# A helical minibinder for adenosylcobinamide kinase

The starting design was a helical binder of 63 residues that lay against adenosylcobinamide kinase from Eubacteriales, mainly through its first two helices.

Target sequence: MLIFISGGVRSGKSALGEKLAAALAKERRKIYLATARDEDKEMAERICLHRRQRADKGFISVDRSVNITGDIPFFQPEDTVLLDCLGILLANELFCADRNPRQPAVVGKRILKEIISLNRRVSNLIIVSNELFSDGIEYDRPVEDYIRTLARLHREIVLHGDIAIECVYTGYQCHKGKTRLEACWSGPNPLN

Starting design: MRSRENREFIRLLARAAPFMRRQGLSFSLALRVAQYLFETGVYRRRGGRITDEDLEETARRLA

Helix 1 ran along the target's Glu131 to Tyr139 loop, helix 2 met the target's Ile88, Phe95 and Tyr146, and helix 4 reached its Met43. All structures and outcomes here were computed, with the predicted interface assessed in place of any measurement.

## Round 1: Arg7His, Arg32Met and Gln35Glu

The binder's Arg7 grazed target Asp135, Arg32 formed a salt bridge with target Glu39, and Gln35 brushed target Ile88 and Asn130. Swapping in histidine, methionine and glutamate gave a stronger predicted binder, which became the current lead.

His7 hydrogen-bonded to Asp135, Met32 settled against target Met43 and Ile88, and Glu35 lightly touched target Lys13 and Asn130. The new hydrogen bond and nonpolar packing may both have helped, but their contributions were not separated.

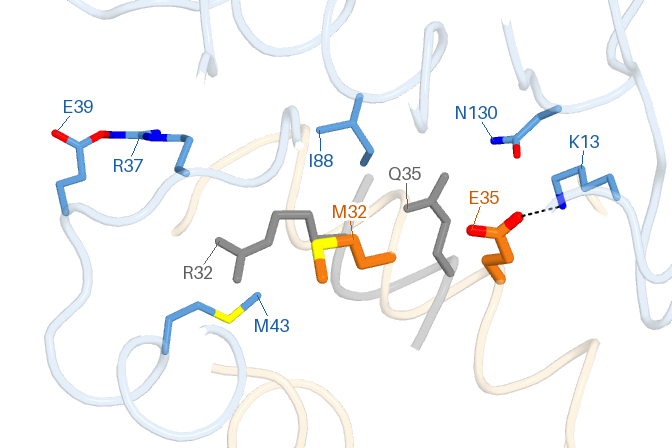
Arg32Met and Gln35Glu near target Met43, Ile88 and Asn130, with old side chains gray, new ones orange and target residues blue. Here and below, any dashes link polar atoms that lie close in one sampled model; the description keeps to bonds found in a majority of the models.

## Round 2: Ser28Ala

The binder's Ser28 hydrogen-bonded to target Asn92. Alanine was expected to strengthen binding and was carried forward.

Ala28 rested against target Ile88, and the binder's Ser26 gained a hydrogen bond to target Asp40. A small, helix-favoring nonpolar residue probably suited this spot better than a hydroxyl.

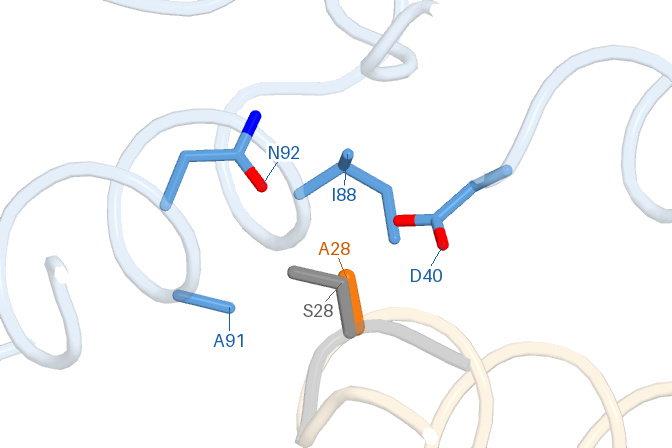
Ser28Ala beside target Ile88, Ala91 and Asn92.

## Round 3: Glu39Arg

The binder's Glu39 lay against target Val9, Arg10 and Arg51, forming a salt bridge with Arg51. With arginine there, predicted affinity held about steady, and the lead was unchanged.

Arg39 touched only Arg10, and the binder's Met32 lost target Ile47. The salt bridge appeared dispensable, perhaps because water competes well for exposed charges.

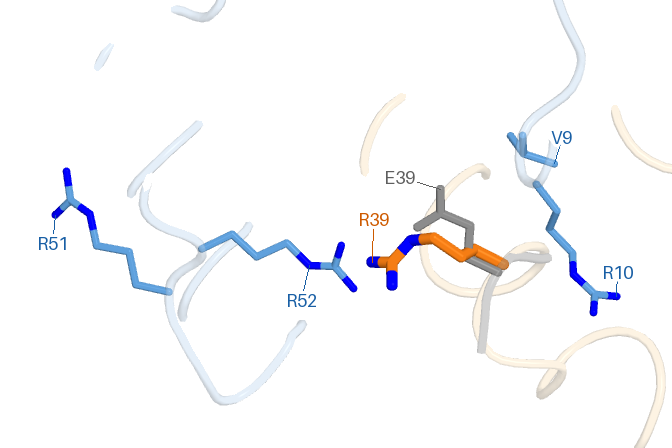
Glu39Arg near target Val9, Arg10 and Arg51.

## Round 4: His7Arg, Ala14Ser and Ala17Val

The binder's His7 hydrogen-bonded to target Asp135, Ala14 sat against target Tyr139, and Ala17 skimmed target Val143. Swapping in all three substitutions left a weaker predicted binder, which was set aside.

Arg7 lay against target Ile137 without the hydrogen bond, Ser14 only grazed Tyr139 and Val143, and Val17 pressed against Val143. The losses at positions 7 and 14 may have outweighed valine's added contact.

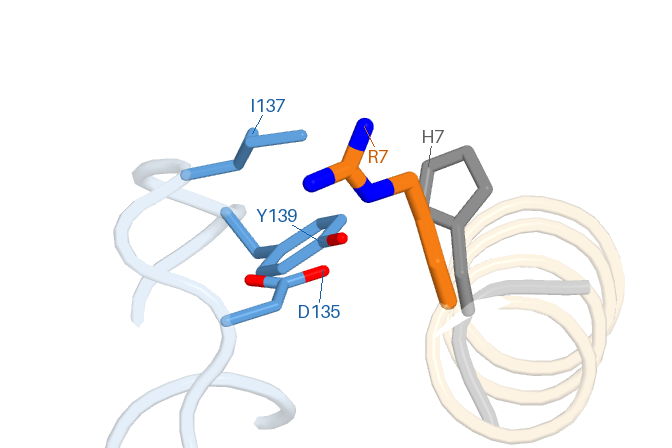
His7Arg near target Asp135, Ile137 and Tyr139.

## Round 5: Glu35Ala

In the current lead, the binder's Glu35 formed a salt bridge with target Arg51 and a hydrogen bond with target Asn130. Alanine was expected to make binding much weaker and was not kept.

Ala35 merely brushed target Val9. The binder shifted, and its Ile10, Leu29 and Met32 lost contacts, suggesting that the carboxylate had helped hold it in position.

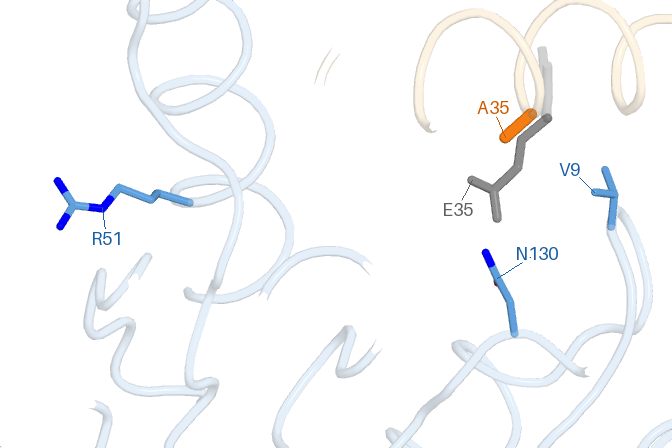
Glu35Ala among target Val9, Arg51 and Asn130.

## Round 6: Ser3Thr, Asn6Asp and Glu35Ile

The binder's Ser3 grazed target Phe133, Asn6 hydrogen-bonded to that residue's backbone, and Glu35 engaged target Arg51 and Asn130. With these substitutions, predicted affinity fell sharply, and the lead stayed.

The binder could not be placed reliably. Aspartate lacks asparagine's hydrogen-bond donor and isoleucine lacks glutamate's carboxylate, so either could have contributed, although no substitution was isolated.

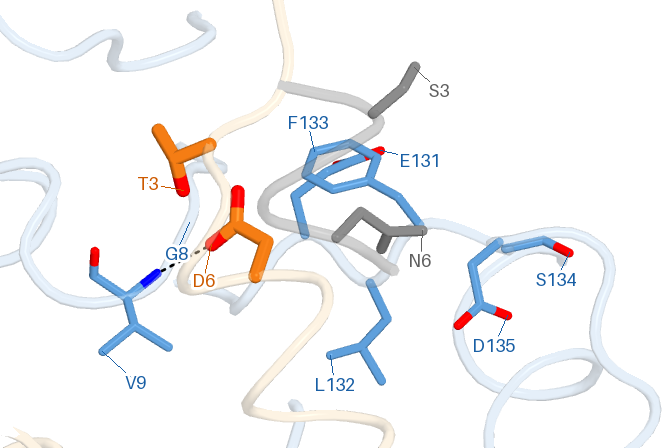
Asn6Asp and Ser3Thr beside target Glu131, Leu132 and Phe133.

## Round 7: Ala28Arg

The binder's Ala28 rested against target Ile88. Swapping in arginine produced a far weaker predicted binder, which was dropped.

No dependable binding arrangement emerged. A site that had accepted serine and alanine probably lacked room for a long, charged side chain.

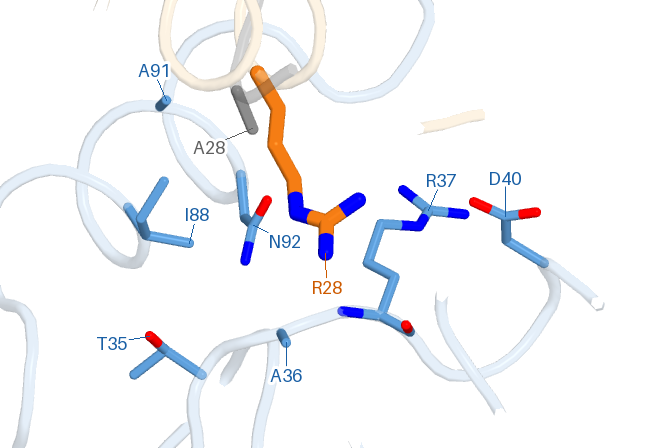
Ala28Arg near target Arg37, Ile88 and Asn92.

## Round 8: Leu13Ile, Leu29Tyr and Glu39Tyr

The binder's Leu13 brushed target Val143 and Tyr146, Leu29 met target Asp40 and Met43, and Glu39 touched target Val9, Arg10 and Arg51. The combination was expected to weaken binding and was not adopted.

Ile13 contacted target Leu132, Tyr29 kept only Met43, and Tyr39 kept Val9 and Arg10. Contacts elsewhere were both gained and lost. Since the Arg51 salt bridge had been expendable in round 3, altered packing was the likelier cause.

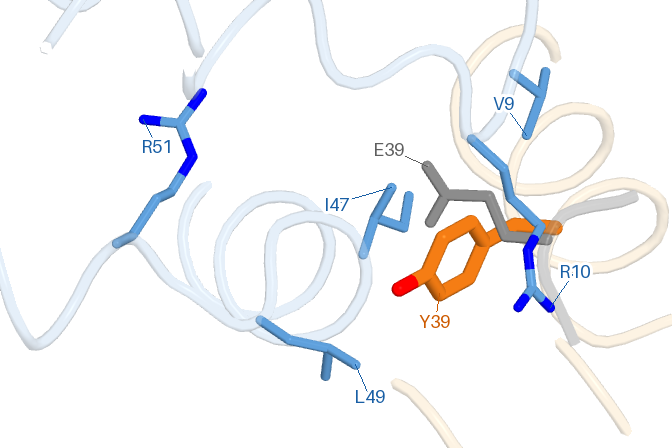
Glu39Tyr near target Val9, Arg10 and Arg51.

## Round 9: Ser26Leu, Glu35Arg and Phe38Met

The binder's Ser26 hydrogen-bonded to target Asp40, Glu35 engaged target Arg51 and Asn130, and Phe38 covered target Val9. Once all three were replaced, modelled affinity dropped steeply, and the lead was retained.

The binder's position became uncertain. Leucine could not supply serine's hydrogen bond, and Arg35 may have repelled Arg51, but the individual effects remained unknown.

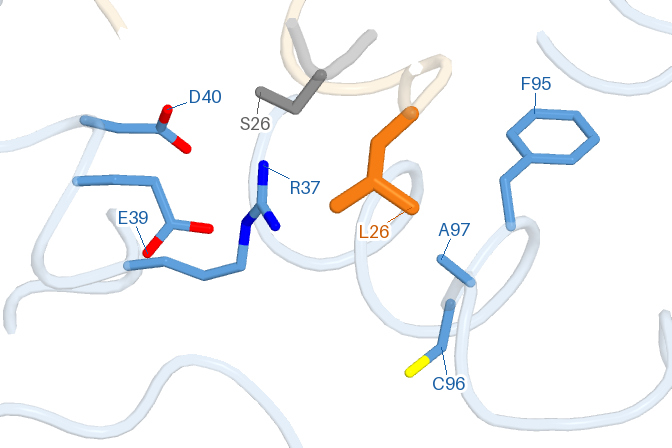
Ser26Leu near target Arg37, Asp40 and Phe95.

## Round 10: Phe9Lys

The binder's Phe9 lay across target Val9 and Leu132. Swapping in lysine made a much weaker predicted binder, which was discarded.

Lys9 kept only Leu132, and the binder's Ser26 and Leu29 lost their contacts with target Asp40 as the interface rearranged. A flexible, charged chain was probably a poor cover for this hydrophobic patch.

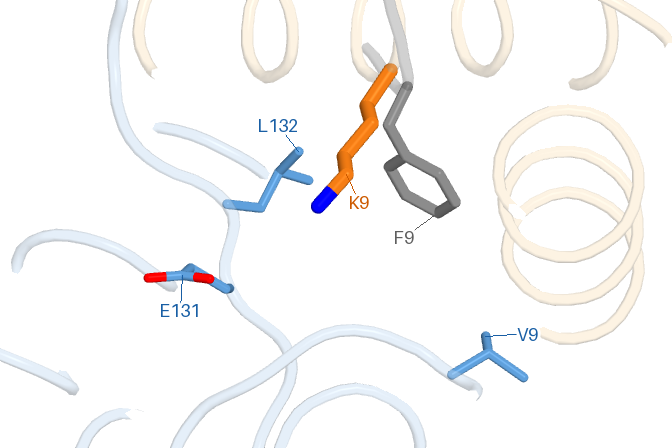
Phe9Lys beside target Val9, Glu131 and Leu132.

## Round 11: Asn6Lys

The binder's Asn6 nestled against target Phe133 and hydrogen-bonded to its backbone. Lysine was expected to weaken binding greatly and was not carried forward.

The prediction yielded no trustworthy placement. Lysine can donate hydrogen bonds, but it probably lacked the length and geometry that let a short amide fit this loop.

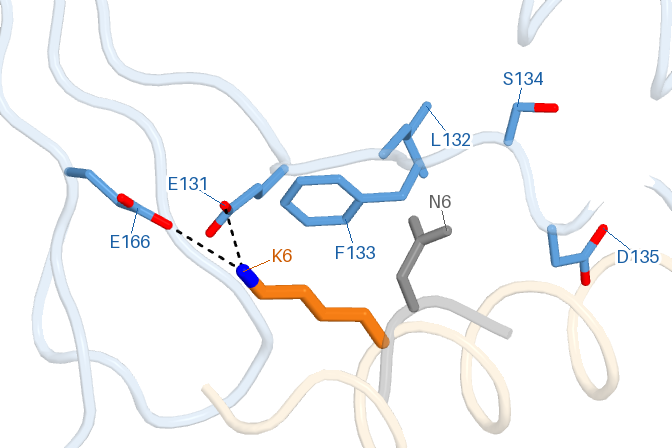
Asn6Lys beside target Leu132, Phe133 and Ser134.

## Round 12: His7Lys

The binder's His7 hydrogen-bonded to target Asp135. On changing it to lysine, computed affinity fell a long way, so histidine stayed.

Lys7 touched Asp135 without a hydrogen bond, and the binder's Met32 lost target Ala44 and Ile47. Arginine had also failed to make this bond, suggesting that histidine's shape mattered more than a positive charge.

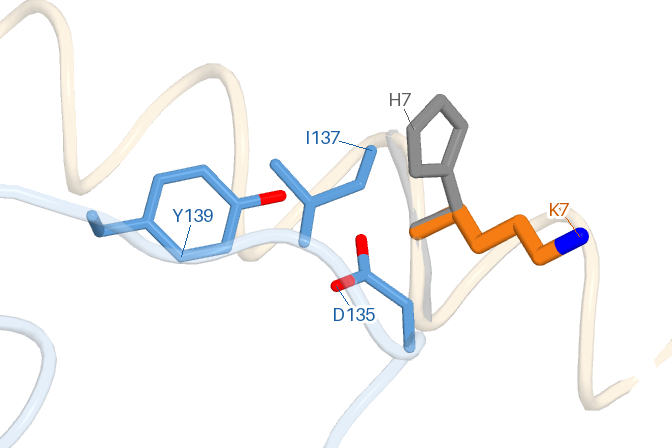
His7Lys near target Asp135, Ile137 and Tyr139.

## Round 13: Phe9Val, Ile10Tyr and Leu25Phe

The binder's Phe9 covered target Val9 and Leu132, Ile10 sat among target Leu132, Asp135, Tyr139 and Ile147, and Leu25 grazed target Met43. Swapping in this set left a far weaker predicted binder, and the lead stood.

The complex could not be modelled with confidence. Valine may have been too small and tyrosine too bulky, though neither was tested alone.

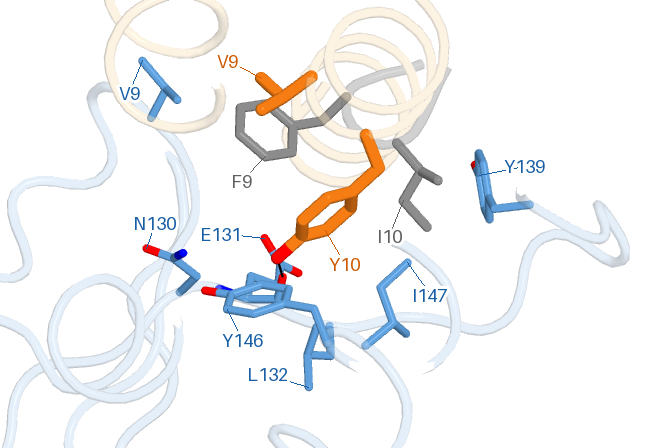
Ile10Tyr and Phe9Val near target Val9, Leu132, Tyr139 and Ile147.

## Round 14: Ile10Arg

The binder's Ile10 occupied the site lined by target Leu132, Asp135, Tyr139 and Ile147. Arginine was expected to make binding far weaker and was rejected.

No reliable fit was found. Even with Asp135 nearby, this largely hydrophobic site seemed to need a compact nonpolar residue, which would also fit the result with tyrosine.

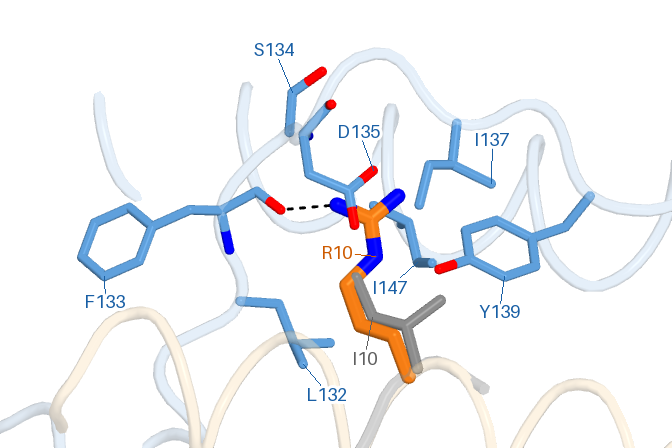
Ile10Arg among target Leu132, Asp135, Tyr139 and Ile147.

## Round 15: Arg44Tyr

The binder's Arg44, in helix 3, had no consistent contact with the target. With tyrosine in its place, predicted affinity was about level, and the lead was kept.

Tyr44 also stayed clear, probably explaining the indifference. The binder's Ile10 lost its contact with target Asp135 at no evident cost.

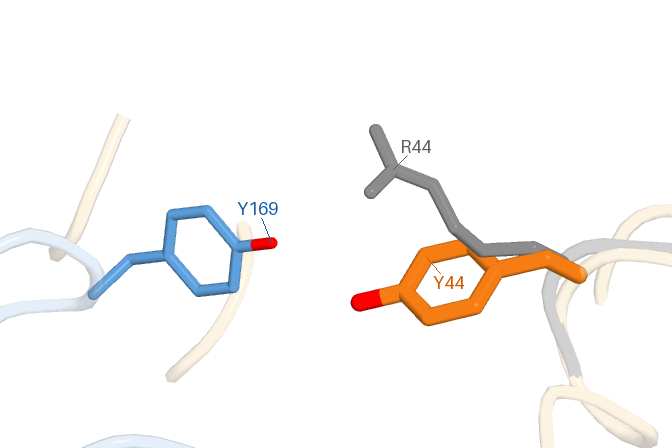
Arg44Tyr with target Tyr169.

## Round 16: Ala59Leu

The binder's Ala59, in helix 4, just reached target Met43. Swapping in leucine gave a stronger predicted binder, which became the current lead.

Leu59 lay against Met43. The longer side chain probably filled a gap and buried more hydrophobic surface while remaining well suited to a helix.

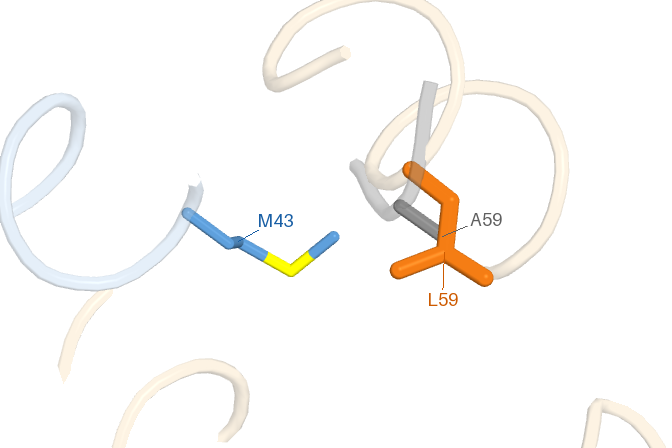
Ala59Leu beside target Met43.

## Round 17: Arg11Val

The binder's Arg11 skimmed target Tyr139. Valine was expected to make binding neither stronger nor weaker, and it was not adopted.

Val11 touched Tyr139 just as lightly, suggesting that this position was too peripheral for its chemistry to matter much.

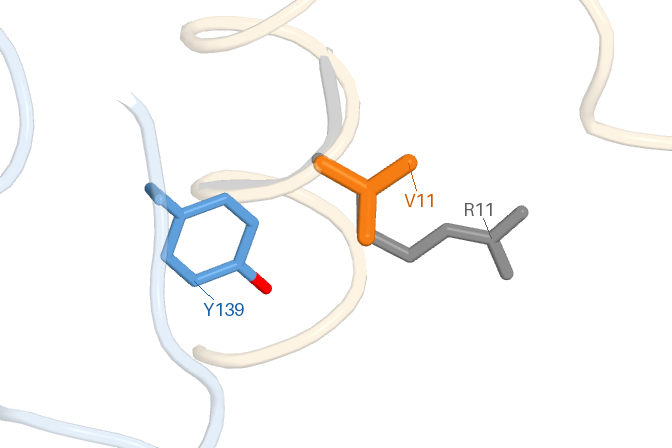
Arg11Val near target Tyr139.

## Round 18: Arg61Glu

The binder's Arg61 had formed a salt bridge with target Glu42 at the start but had no steady partner in the current lead. After the charge reversal, predicted affinity held about steady, and arginine stayed.

Glu61 likewise made no lasting contact, so the charge here probably had little influence.

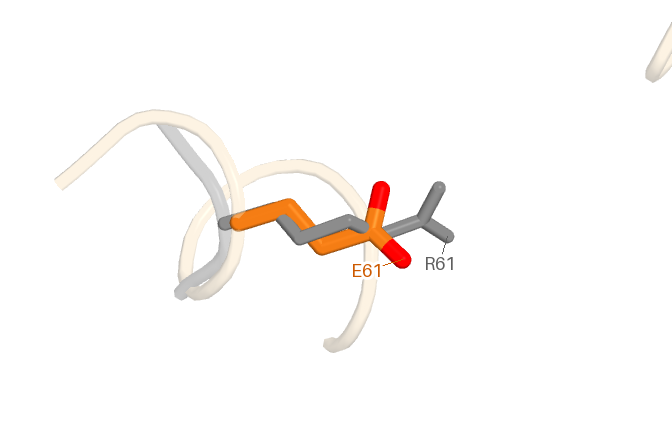
Arg61Glu, with no target residue close enough to be drawn.

## The resulting design

The best design came from round 16 and carried Arg7His, Ser28Ala, Arg32Met, Gln35Glu and Ala59Leu. It had a confidently modelled interface and was predicted to bind far better than the start.

Final design: MRSRENHEFIRLLARAAPFMRRQGLSFALALMVAEYLFETGVYRRRGGRITDEDLEETLRRLA

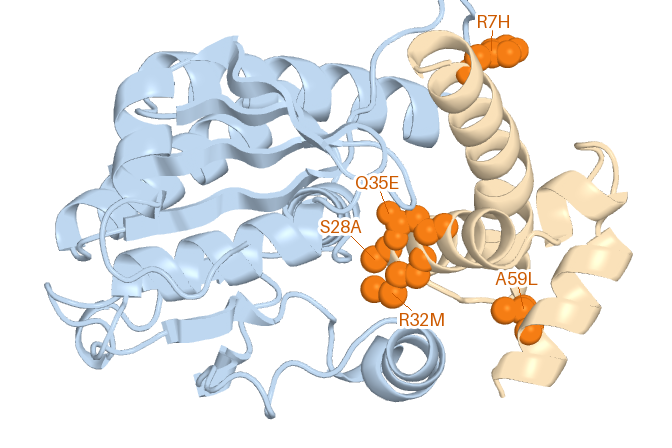
The whole final complex, with the target pale blue, the binder pale orange and side chains that differ from the start as orange spheres.

## What the target wants from a binder

In helix 1, the predictions favored an aromatic Phe9 over target Val9 and Leu132, and a compact, hydrophobic Ile10 against target Leu132, Tyr139 and Ile147. Beside these, they favored well-fitted hydrogen bonds, from Asn6 to the backbone of target Phe133 and from His7 to target Asp135.

In helix 2, they favored a small Ala28 against target Ile88 and an acidic Glu35, which hydrogen-bonded to target Asn130 and in some models paired with target Arg51. Met32 ended up against target Ala44, Ile47 and Ile88, although it was never tested alone. In helix 4, they favored a larger hydrophobic residue, Leu59, against target Met43.

The binder's Arg2 formed salt bridges with target Glu131 and Glu166, while Phe27 and Leu31 lay against target Tyr146 and nearby hydrophobic residues, but these positions were never varied. Positions 11, 39, 44 and 61 each tolerated a single substitution. The predictions argued against long, positively charged side chains at positions 6, 7, 9, 10 and 28, and against removing the carboxylate at position 35.